# Designing a nanobody against the core-binding domain of slr0733

The target is the core-binding domain of tyrosine recombinase slr0733 from Synechocystis sp.

Target sequence: NNLSGLNQNILEELLRDKRSPNTRRTYAKALKDFFLTMAGEEPSPDVIAWFLSLDHFQAIAMVLRYRAELLAKDLKPATINVRLAAIKSLVNYAR

Starting nanobody, numbered sequentially like the target: EVQLLESGGGEVQPGGSLRLSCAASGFTFSDYAMSWYRQAPGKQREWVSVIDVEGFALYAESVKGRFTISRDNAKNTLYLQMSSLRAEDTAVYYCVRGPTSTIFPGRRGNDYWGQGTLVTVKP

This is the structural model for those sequences.
């Protein structure tokens, strides 16, 4: 299984799909925060591959746990929604 | 000195069950996420499951629904309850302490690994 090589550019490919520079920047920051919070690392090929190897139900559980962390930080609902959208885009793109 | 000592491996028939244990010492067990990995002959090491400090657990798709990871912080012990075992589950199973309290099972080089315990599921 060579998921590390497959995921080497997946973040770059996802962000290239976004036409707005502001959307790209926002999604990049959100994904960085997600992996730092949940995995203790910036998004690397290894951590992305591991996350993408989770089945649908477990990926949702991890995202919901991340949402709880954001709520504990008193982030505004709009900010939370944008961050969650970035994670959903990654999951949908990798499908 | 970090030490991880696995036990509970053995031979079992298809459909059978085993419980693996990992006795941990030399660190504050409750501060670290813990993982199980396995390695079948001739294959690369494969992540099996991880459990964080609060008991949130994740599983590789190949074992989800059949294996249950758990921890007993009072006994400094990590467990893997394996059921509905299949021939492809035959492997050496390793207890792994990740580098942090987070649920990513970690990278090689920053992890501490036990010696492994062999599980053989007969054909």
């Amino acid at each position: 299984n060579n998921l590390s090589g497959l995921n080497q550019n997946i973040l770059e490919e996802l962000l290239r799909d976004k036409r707005s520079p502001n959307t790209r920047r926002t999604y990049a920051k959100a994904l960085k925060d997600f992996f730092l919070t949940m995995a203790g690392e910036e998004p690397s090929p290894d951590v992305i591959a591991w996350f993408l190897s989770l089945d649908h139900f477990q990926a949702i559980a991890m995202v919901l746990r991340y949402r709880a962390e954001l709520l504990a930080k008193d982030l505004k609902p709009a900010t939370i929604n944008v961050r969650l959208a970035a994670i959903k885009s990654l999951v949908n793109y990798a499908r | 000195e970090v030490q991880l000592l696995e036990s509970g491996g053995g031979e079992v028939q298809p459909g059978g069950s085993l419980r693996l244990s990992c006795a941990a010492s030399g660190f504050t067990f409750s501060d670290y996420a813990m993982s199980w990995y396995r390695q079948a002959p001739g294959k690369q090491r494969e992540w099996v499951s991880v459990i964080d400090v609060e008991g949130f657990a994740l599983y590789a798709e190949s074992v989800k629904g059949r294996f249950t990871i758990s921890r007993d912080n009072a006994k400094n012990t990590l467990y893997l309850q394996m059921s509905s075992l299949r021939a492809e589950d035959t492997a050496v199973y390793y207890c792994v302490r990740g580098p942090t309290s987070t649920i990513f099972p970690g990278r090689r080089g920053n992890d501490y690994w036990g010696q492994g315990t062999l599980v053989t599921v007969k054909p």

All structures and mutation effects here are inferred from computational predictions, not measured.

## Trial 1

Problem: Binder E54 in CDR2 grazes target R65, while T102 in CDR3 rests on target A39 and G40 and hydrogen-bonds to the A39 backbone. What do E54R and T102G do?

Solution: The modelled interface improves, and this variant becomes the parent. G102 only skims target residues 37–40, but binder F104 gains a backbone hydrogen bond with target A39. Glycine may let the main chains fit together better, although neither mutation is tested alone. R54 sits near target R65 despite their like charges.

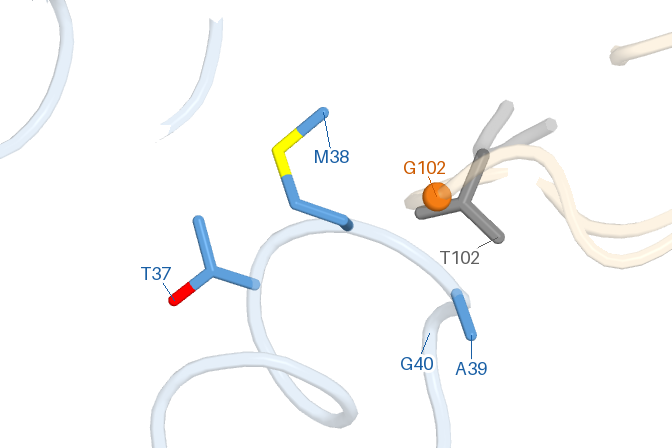
T102G beside target T37, M38, A39 and G40, with the old side chain gray, the new orange and the target blue. Dashes in these pictures mark polar contacts in a single prediction; the text counts only contacts that most of the models share.

## Trial 2

Problem: In CDR2, F56 lies against target A61, M62 and R65, and A57 brushes target Q58. How do F56D and A57N fare?

Solution: Predicted binding is sharply reduced, and the nanobody cannot be placed reliably. A small, charged aspartate probably suits this largely nonpolar patch poorly, though A57N may contribute.

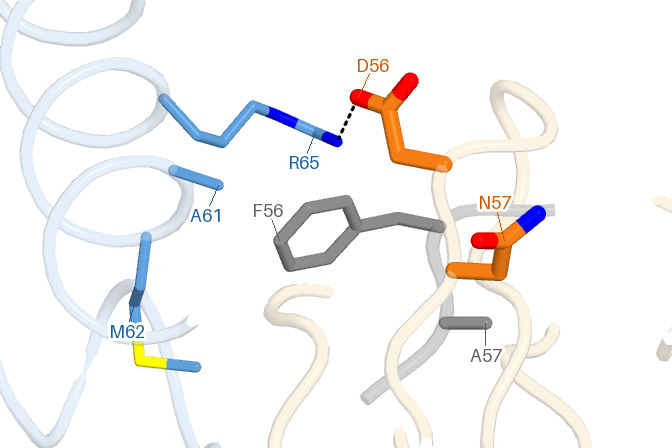
F56D and A57N with target A61, M62 and R65.

## Trial 3

Problem: Binder D52 in CDR2 forms a salt bridge with target R65. In CDR3, I103 and F104 make backbone hydrogen bonds with target M38 and A39, respectively. What follows from D52N, I103L and F104Y?

Solution: The variant badly underperforms in silico. The backbone bonds survive, but N52 has no lasting contact and the nanobody shifts, separating framework W47 from target W50 and L54, and binder F56 from target R65. Neutralizing D52 may cause the shift, but its effect is not isolated.

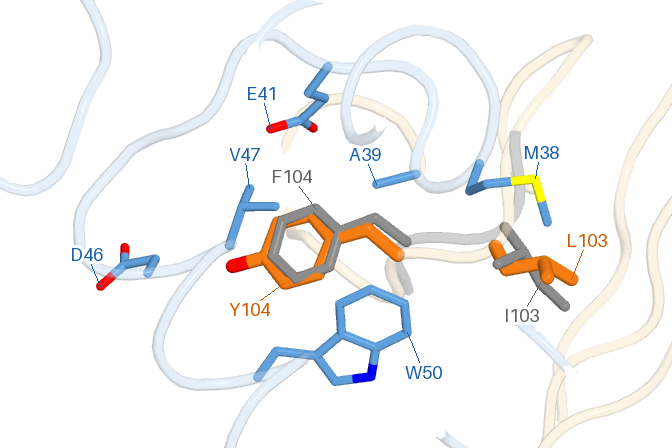
F104Y and I103L with target M38, A39, V47 and W50.

## Trial 4

Problem: Besides its backbone bond, binder F104 nestles among target A39, E41, D46, V47 and W50. What does F104I do?

Solution: The mutation is predicted to be deleterious. Isoleucine settles against target F35, M38, A39, W50 and M62, and its backbone bond moves to M38. Binder R107 and R108 gain hydrogen bonds to target E41, but binder L58 leaves target L54, and framework E61 nears the like-charged target D55. A branched chain apparently cannot fill the ring's place.

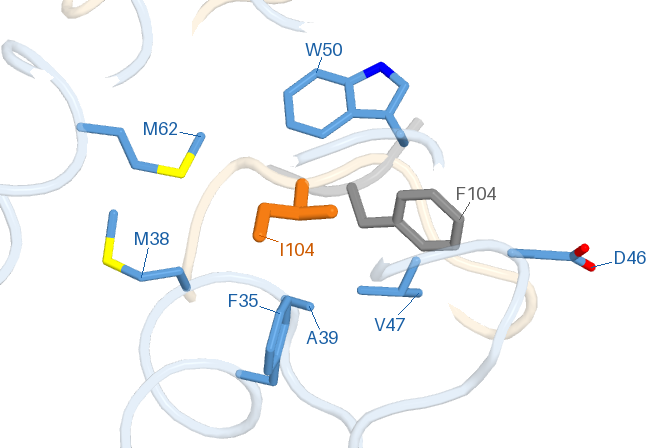
F104I among target F35, M38, A39, W50 and M62.

## Trial 5

Problem: In CDR3, S101 lightly touches target A39 and G40, just ahead of the backbone-bonded I103 and F104. What happens with S101P, I103L and F104Y?

Solution: The modelled interface deteriorates severely, leaving no dependable binding geometry. Proline may bend the loop away from its backbone pairing, though the other mutations could share responsibility.

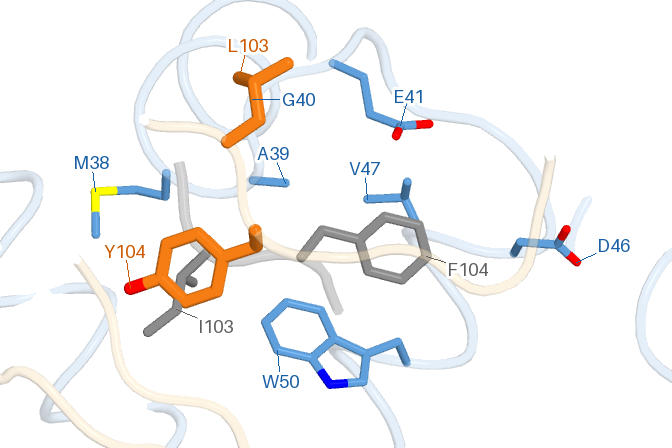
F104Y and I103L overlaid on the parent's pose, near target M38, A39, G40 and W50.

## Trial 6

Problem: Binder F104 sits between target A39, E41, D46, V47 and W50. What is the effect of F104Y alone?

Solution: Predicted binding is essentially unchanged, and the parent stays. Tyrosine keeps the backbone bond and all that packing except target D46. The site seems to accept a hydroxyl on the ring, so F104Y alone is unlikely to explain trials 3 and 5.

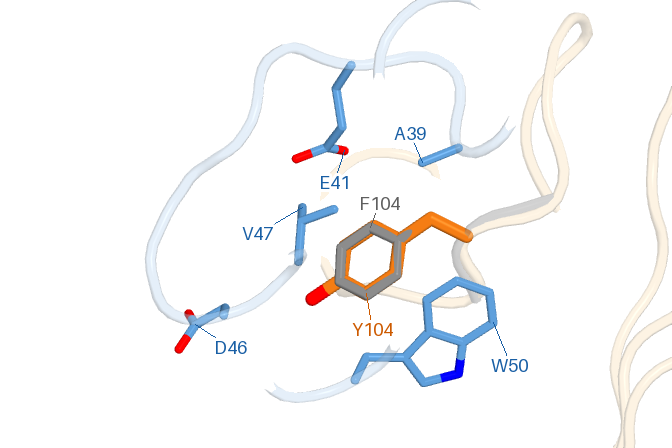
F104Y with target A39, E41, D46, V47 and W50.

## Trial 7

Problem: Binder F56 covers target A61, M62 and R65, the backbone of Y59 in CDR2 bonds to target Q58, and binder F104 meets target V47 and W50. How do F56Y, Y59W and F104H perform?

Solution: This is expected to be a much weaker binder, and no trustworthy complex emerges. More polar rings at 56 and 104 may weaken nonpolar packing, but the bulkier W59 could also matter.

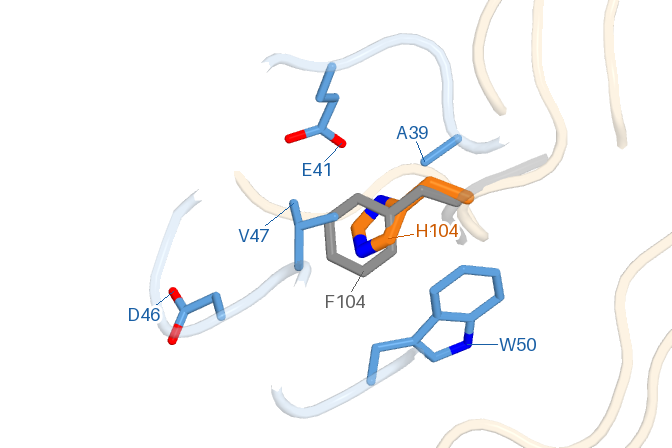
F104H with target A39, E41, D46, V47 and W50.

## Trial 8

Problem: Binder F104 reaches from target A39 and E41 across to D46, V47 and W50. What comes of F104L?

Solution: The variant underperforms in silico. Leucine contacts only target A39 and W50 and loses the backbone bond, while binder L58 parts from target L54. As with isoleucine, hydrophobicity seems insufficient without a broad, flat ring.

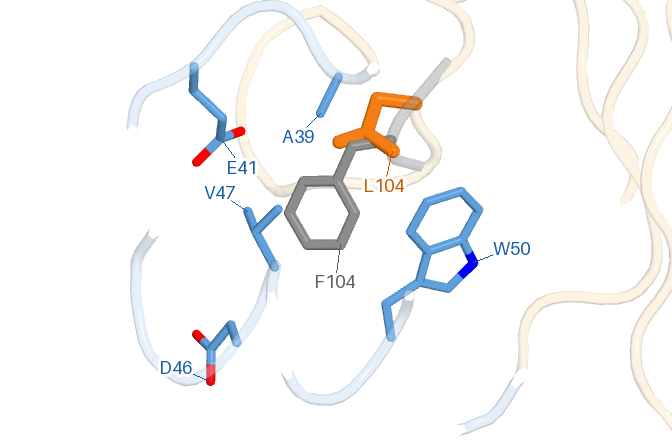
F104L beside target A39, E41, D46, V47 and W50.

## Trial 9

Problem: In CDR2, D52 pairs with target R65, F56 lies on target A61, M62 and R65, and L58 meets target W50, L54 and Q58. What do D52A, F56Y and L58N do?

Solution: Together they are predicted to be strongly deleterious, and the nanobody's placement becomes uncertain. Removing a charge pair while making the packing residues more polar probably undermines CDR2's hold.

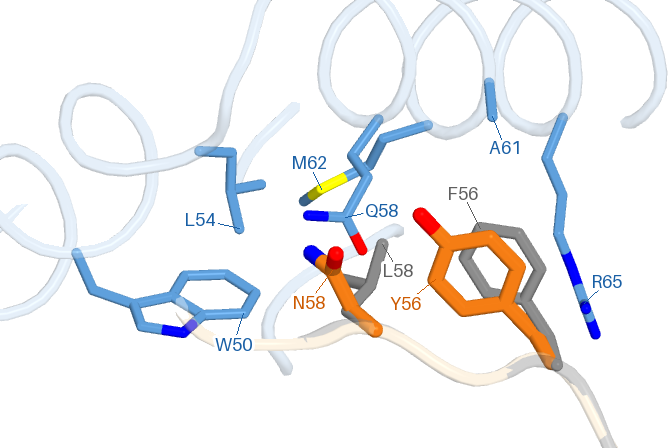
F56Y and L58N overlaid on the parent's pose, with target W50, L54, Q58, M62 and R65.

## Trial 10

Problem: In CDR3, I103 bonds to the backbone of target M38, F104 lies beside target W50, and D111 has no persistent partner. What results from I103L, F104Y and D111L?

Solution: Predicted binding is improved, making this the parent. L103 bonds to the backbones of target M38 and A39 and tucks against M38, W50 and M62, while Y104 keeps the ring's contacts. Binder R54 gains a hydrogen bond to the backbone of target T37. However, binder W47 loses its packing and D52 its salt bridge, and framework E61 approaches the like-charged target D55.

Leucine's shape may fit position 103 better. Yet trials 3 and 5 also contain I103L and F104Y, so the accompanying mutation matters, even though L111 makes no steady contact.

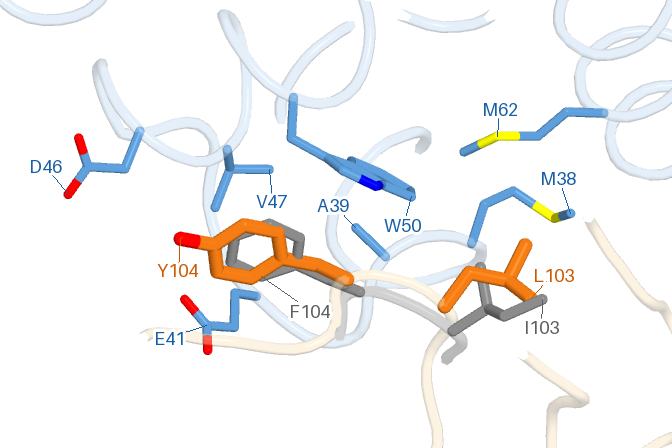
F104Y and I103L with target M38, A39, W50 and M62.

## Trial 11

Problem: In CDR3, T100 rests on target G40, Y104 on the site around target V47, and P105 on target W50. How do T100V, Y104R and P105L fare?

Solution: The modelled interface deteriorates greatly, with no reliable arrangement of the chains. Arginine might seem suited to nearby target E41 and D46, but losing the aromatic ring and proline's rigidity plausibly outweighs any attraction.

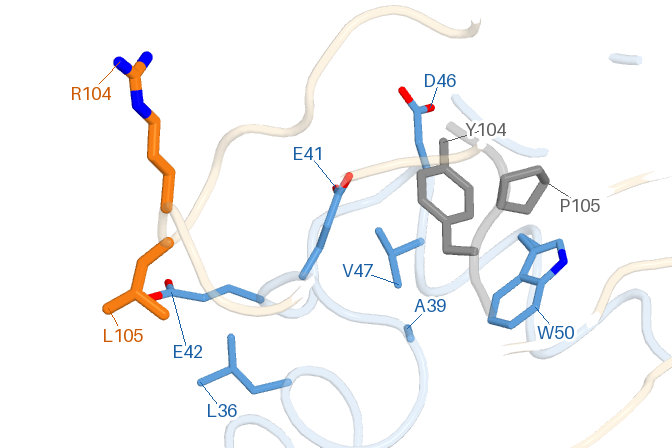
Y104R and P105L overlaid on the parent's pose, near target E41, D46, V47 and W50.

## Trial 12

Problem: Binder L58 touches target W50, L54 and Q58, and binder L103 fits against target M38, W50 and M62. What about L58I with L103N?

Solution: A far weaker binder is expected, and its position is unresolved. Asparagine would put a polar amide in a hydrophobic spot, a likely cost, although altered branching at 58 may add to it.

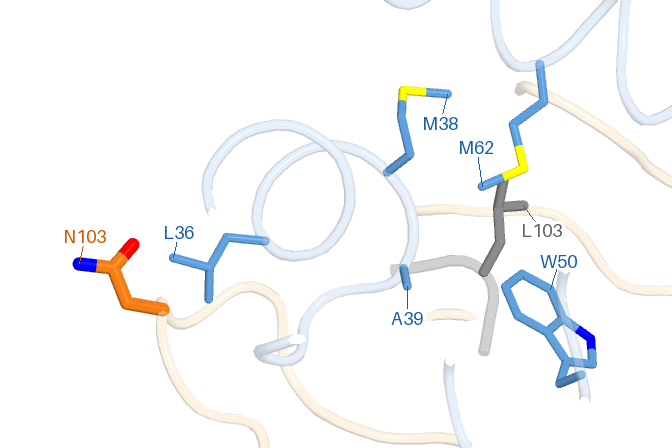
L103N overlaid on the parent's pose, with target M38, A39, W50 and M62.

## Trial 13

Problem: N110 in CDR3 makes no consistent contact with the target. What does N110P do?

Solution: It outperforms the parent in silico and is carried forward. Proline has no steady contact either, so contacts do not explain the gain. It may restrict the loop to a shape suited to binding.

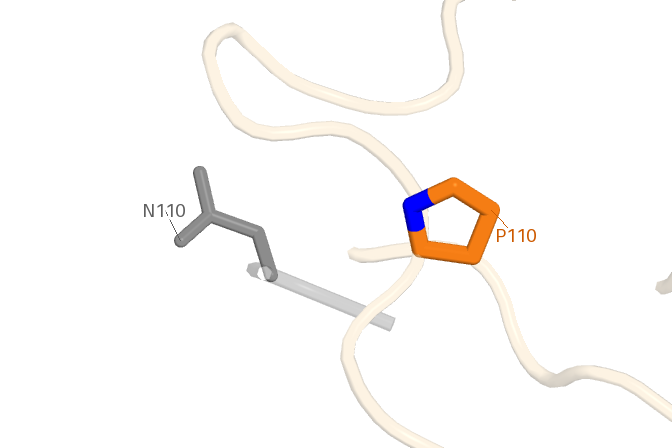
N110P with the earlier binder overlaid on the new pose and no target residue near enough to draw.

## Trial 14

Problem: Binder Y104 contacts target A39, E41, D46, V47 and W50. What happens on reverting it with Y104F?

Solution: Predicted binding is reduced. Phenylalanine keeps the same contacts, though binder T100 leaves target G40. Since the opposite swap is neutral in trial 6, tyrosine's advantage appears to depend on the surrounding loop.

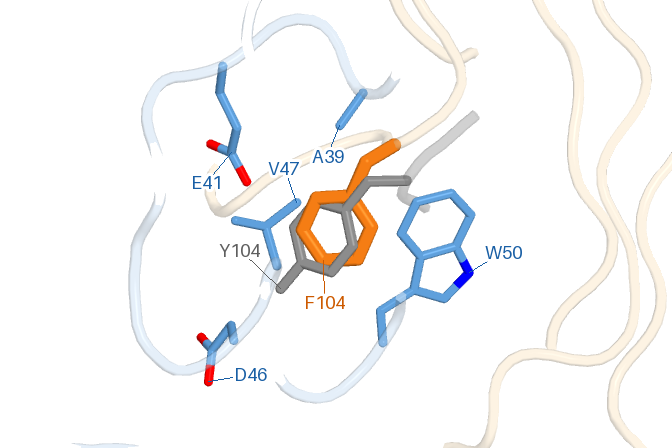
Y104F with target A39, E41, D46, V47 and W50.

## Trial 15

Problem: Binder A57 grazes target Q58, while binder L103 and Y104 pair with the target backbone and flank its W50. What do A57I, L103V and Y104F produce?

Solution: The combination is predicted to be highly deleterious. I57 still only grazes target Q58. V103 loses target M62, F104 loses target E41 and D46, and neither hydrogen-bonds to target A39. Binder R54, L58 and T100 also shed contacts, although W47 and D52 regain theirs. Valine's shorter reach may compound the cost of Y104F.

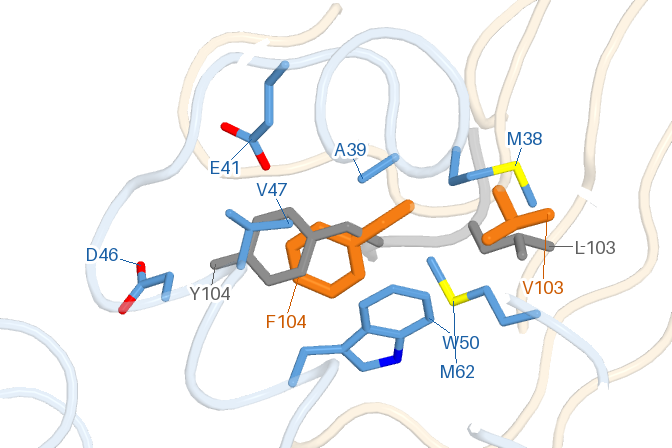
Y104F and L103V with target M38, A39, W50 and M62.

## Trial 16

Problem: Binder R54 now hydrogen-bonds with target T37 and R65 and forms a salt bridge with target E69. Binder F56 covers target M38, A61, M62 and R65. How do R54I and F56S perform?

Solution: They underperform heavily in silico, yielding no credible docking. Isoleucine cannot supply arginine's polar side-chain contacts, and serine is too small to replace the ring, so either could be responsible.

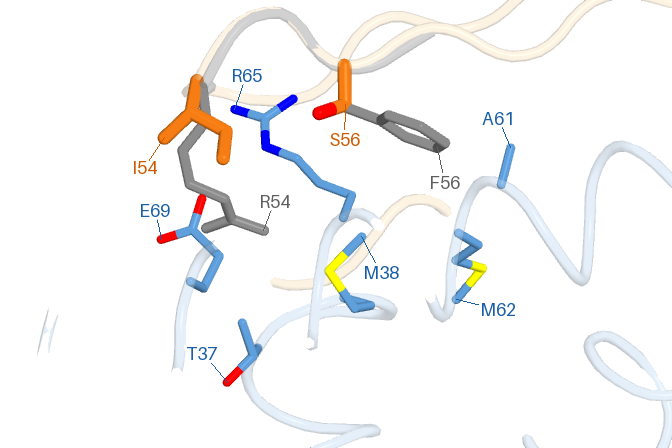
F56S and R54I overlaid on the parent's pose, with target T37, M38, M62, R65 and E69.

## Trial 17

Problem: Binder R54 links target T37, R65 and E69, while binder G102 skims target M38, A39 and G40. What follows from R54L and G102L?

Solution: Predicted binding is greatly reduced. Binder L54 hardly reaches target R65. L102 presses on target residues 38–40, but binder L103 loses its bond to target A39 and its packing on W50, and binder T100 leaves target G40. Restored contacts from binder D52, L58 and K64 do not compensate. Bulk at 102 may pry the backbones apart, adding to the loss of arginine.

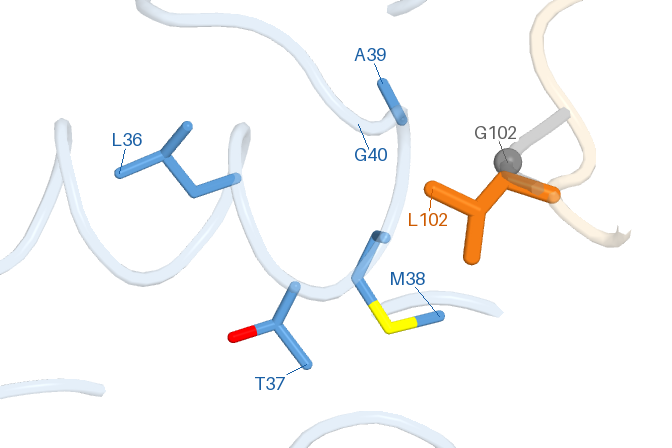
G102L beside target L36, T37, M38, A39 and G40.

## What this target wants from a binder

The best design comes from trial 13 and carries E54R, T102G, I103L, F104Y, N110P and D111L. Its interface is confidently modelled, and it is expected to be a far stronger binder than the starting nanobody.

Final sequence: EVQLLESGGGEVQPGGSLRLSCAASGFTFSDYAMSWYRQAPGKQREWVSVIDVRGFALYAESVKGRFTISRDNAKNTLYLQMSSLRAEDTAVYYCVRGPTSGLYPGRRGPLYWGQGTLVTVKP

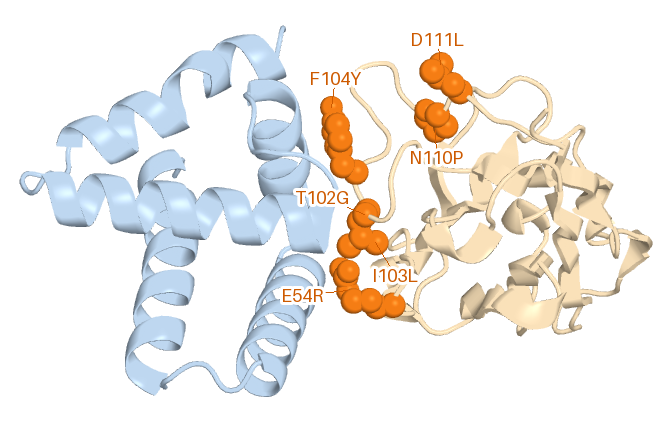
The final complex, with the target pale blue, the binder pale orange and side chains that differ from the start as orange spheres.

The predictions favor a CDR3 whose backbone pairs with target M38 and A39. That loop does best with glycine at 102, leucine at 103 against target W50 and M62, and a six-membered aromatic ring at 104, preferably tyrosine in the final setting. Binder P105 also leans on target W50, while proline at 110 helps without steady contact.

In CDR2, the favored design has arginine at 54 reaching target T37 and E69, phenylalanine at 56 over the patch around target M62, and leucine at 58 against target L54 and Q58. These preferences, like those at 102 and 103, rest on combined mutations.

The predictions disfavor aliphatic residues at 104 and, less directly, polar replacements at 56, 58 and 103 or bulk at 102. Binder W47's packing and D52's salt bridge appear dispensable, although both variants that replace D52 fare poorly.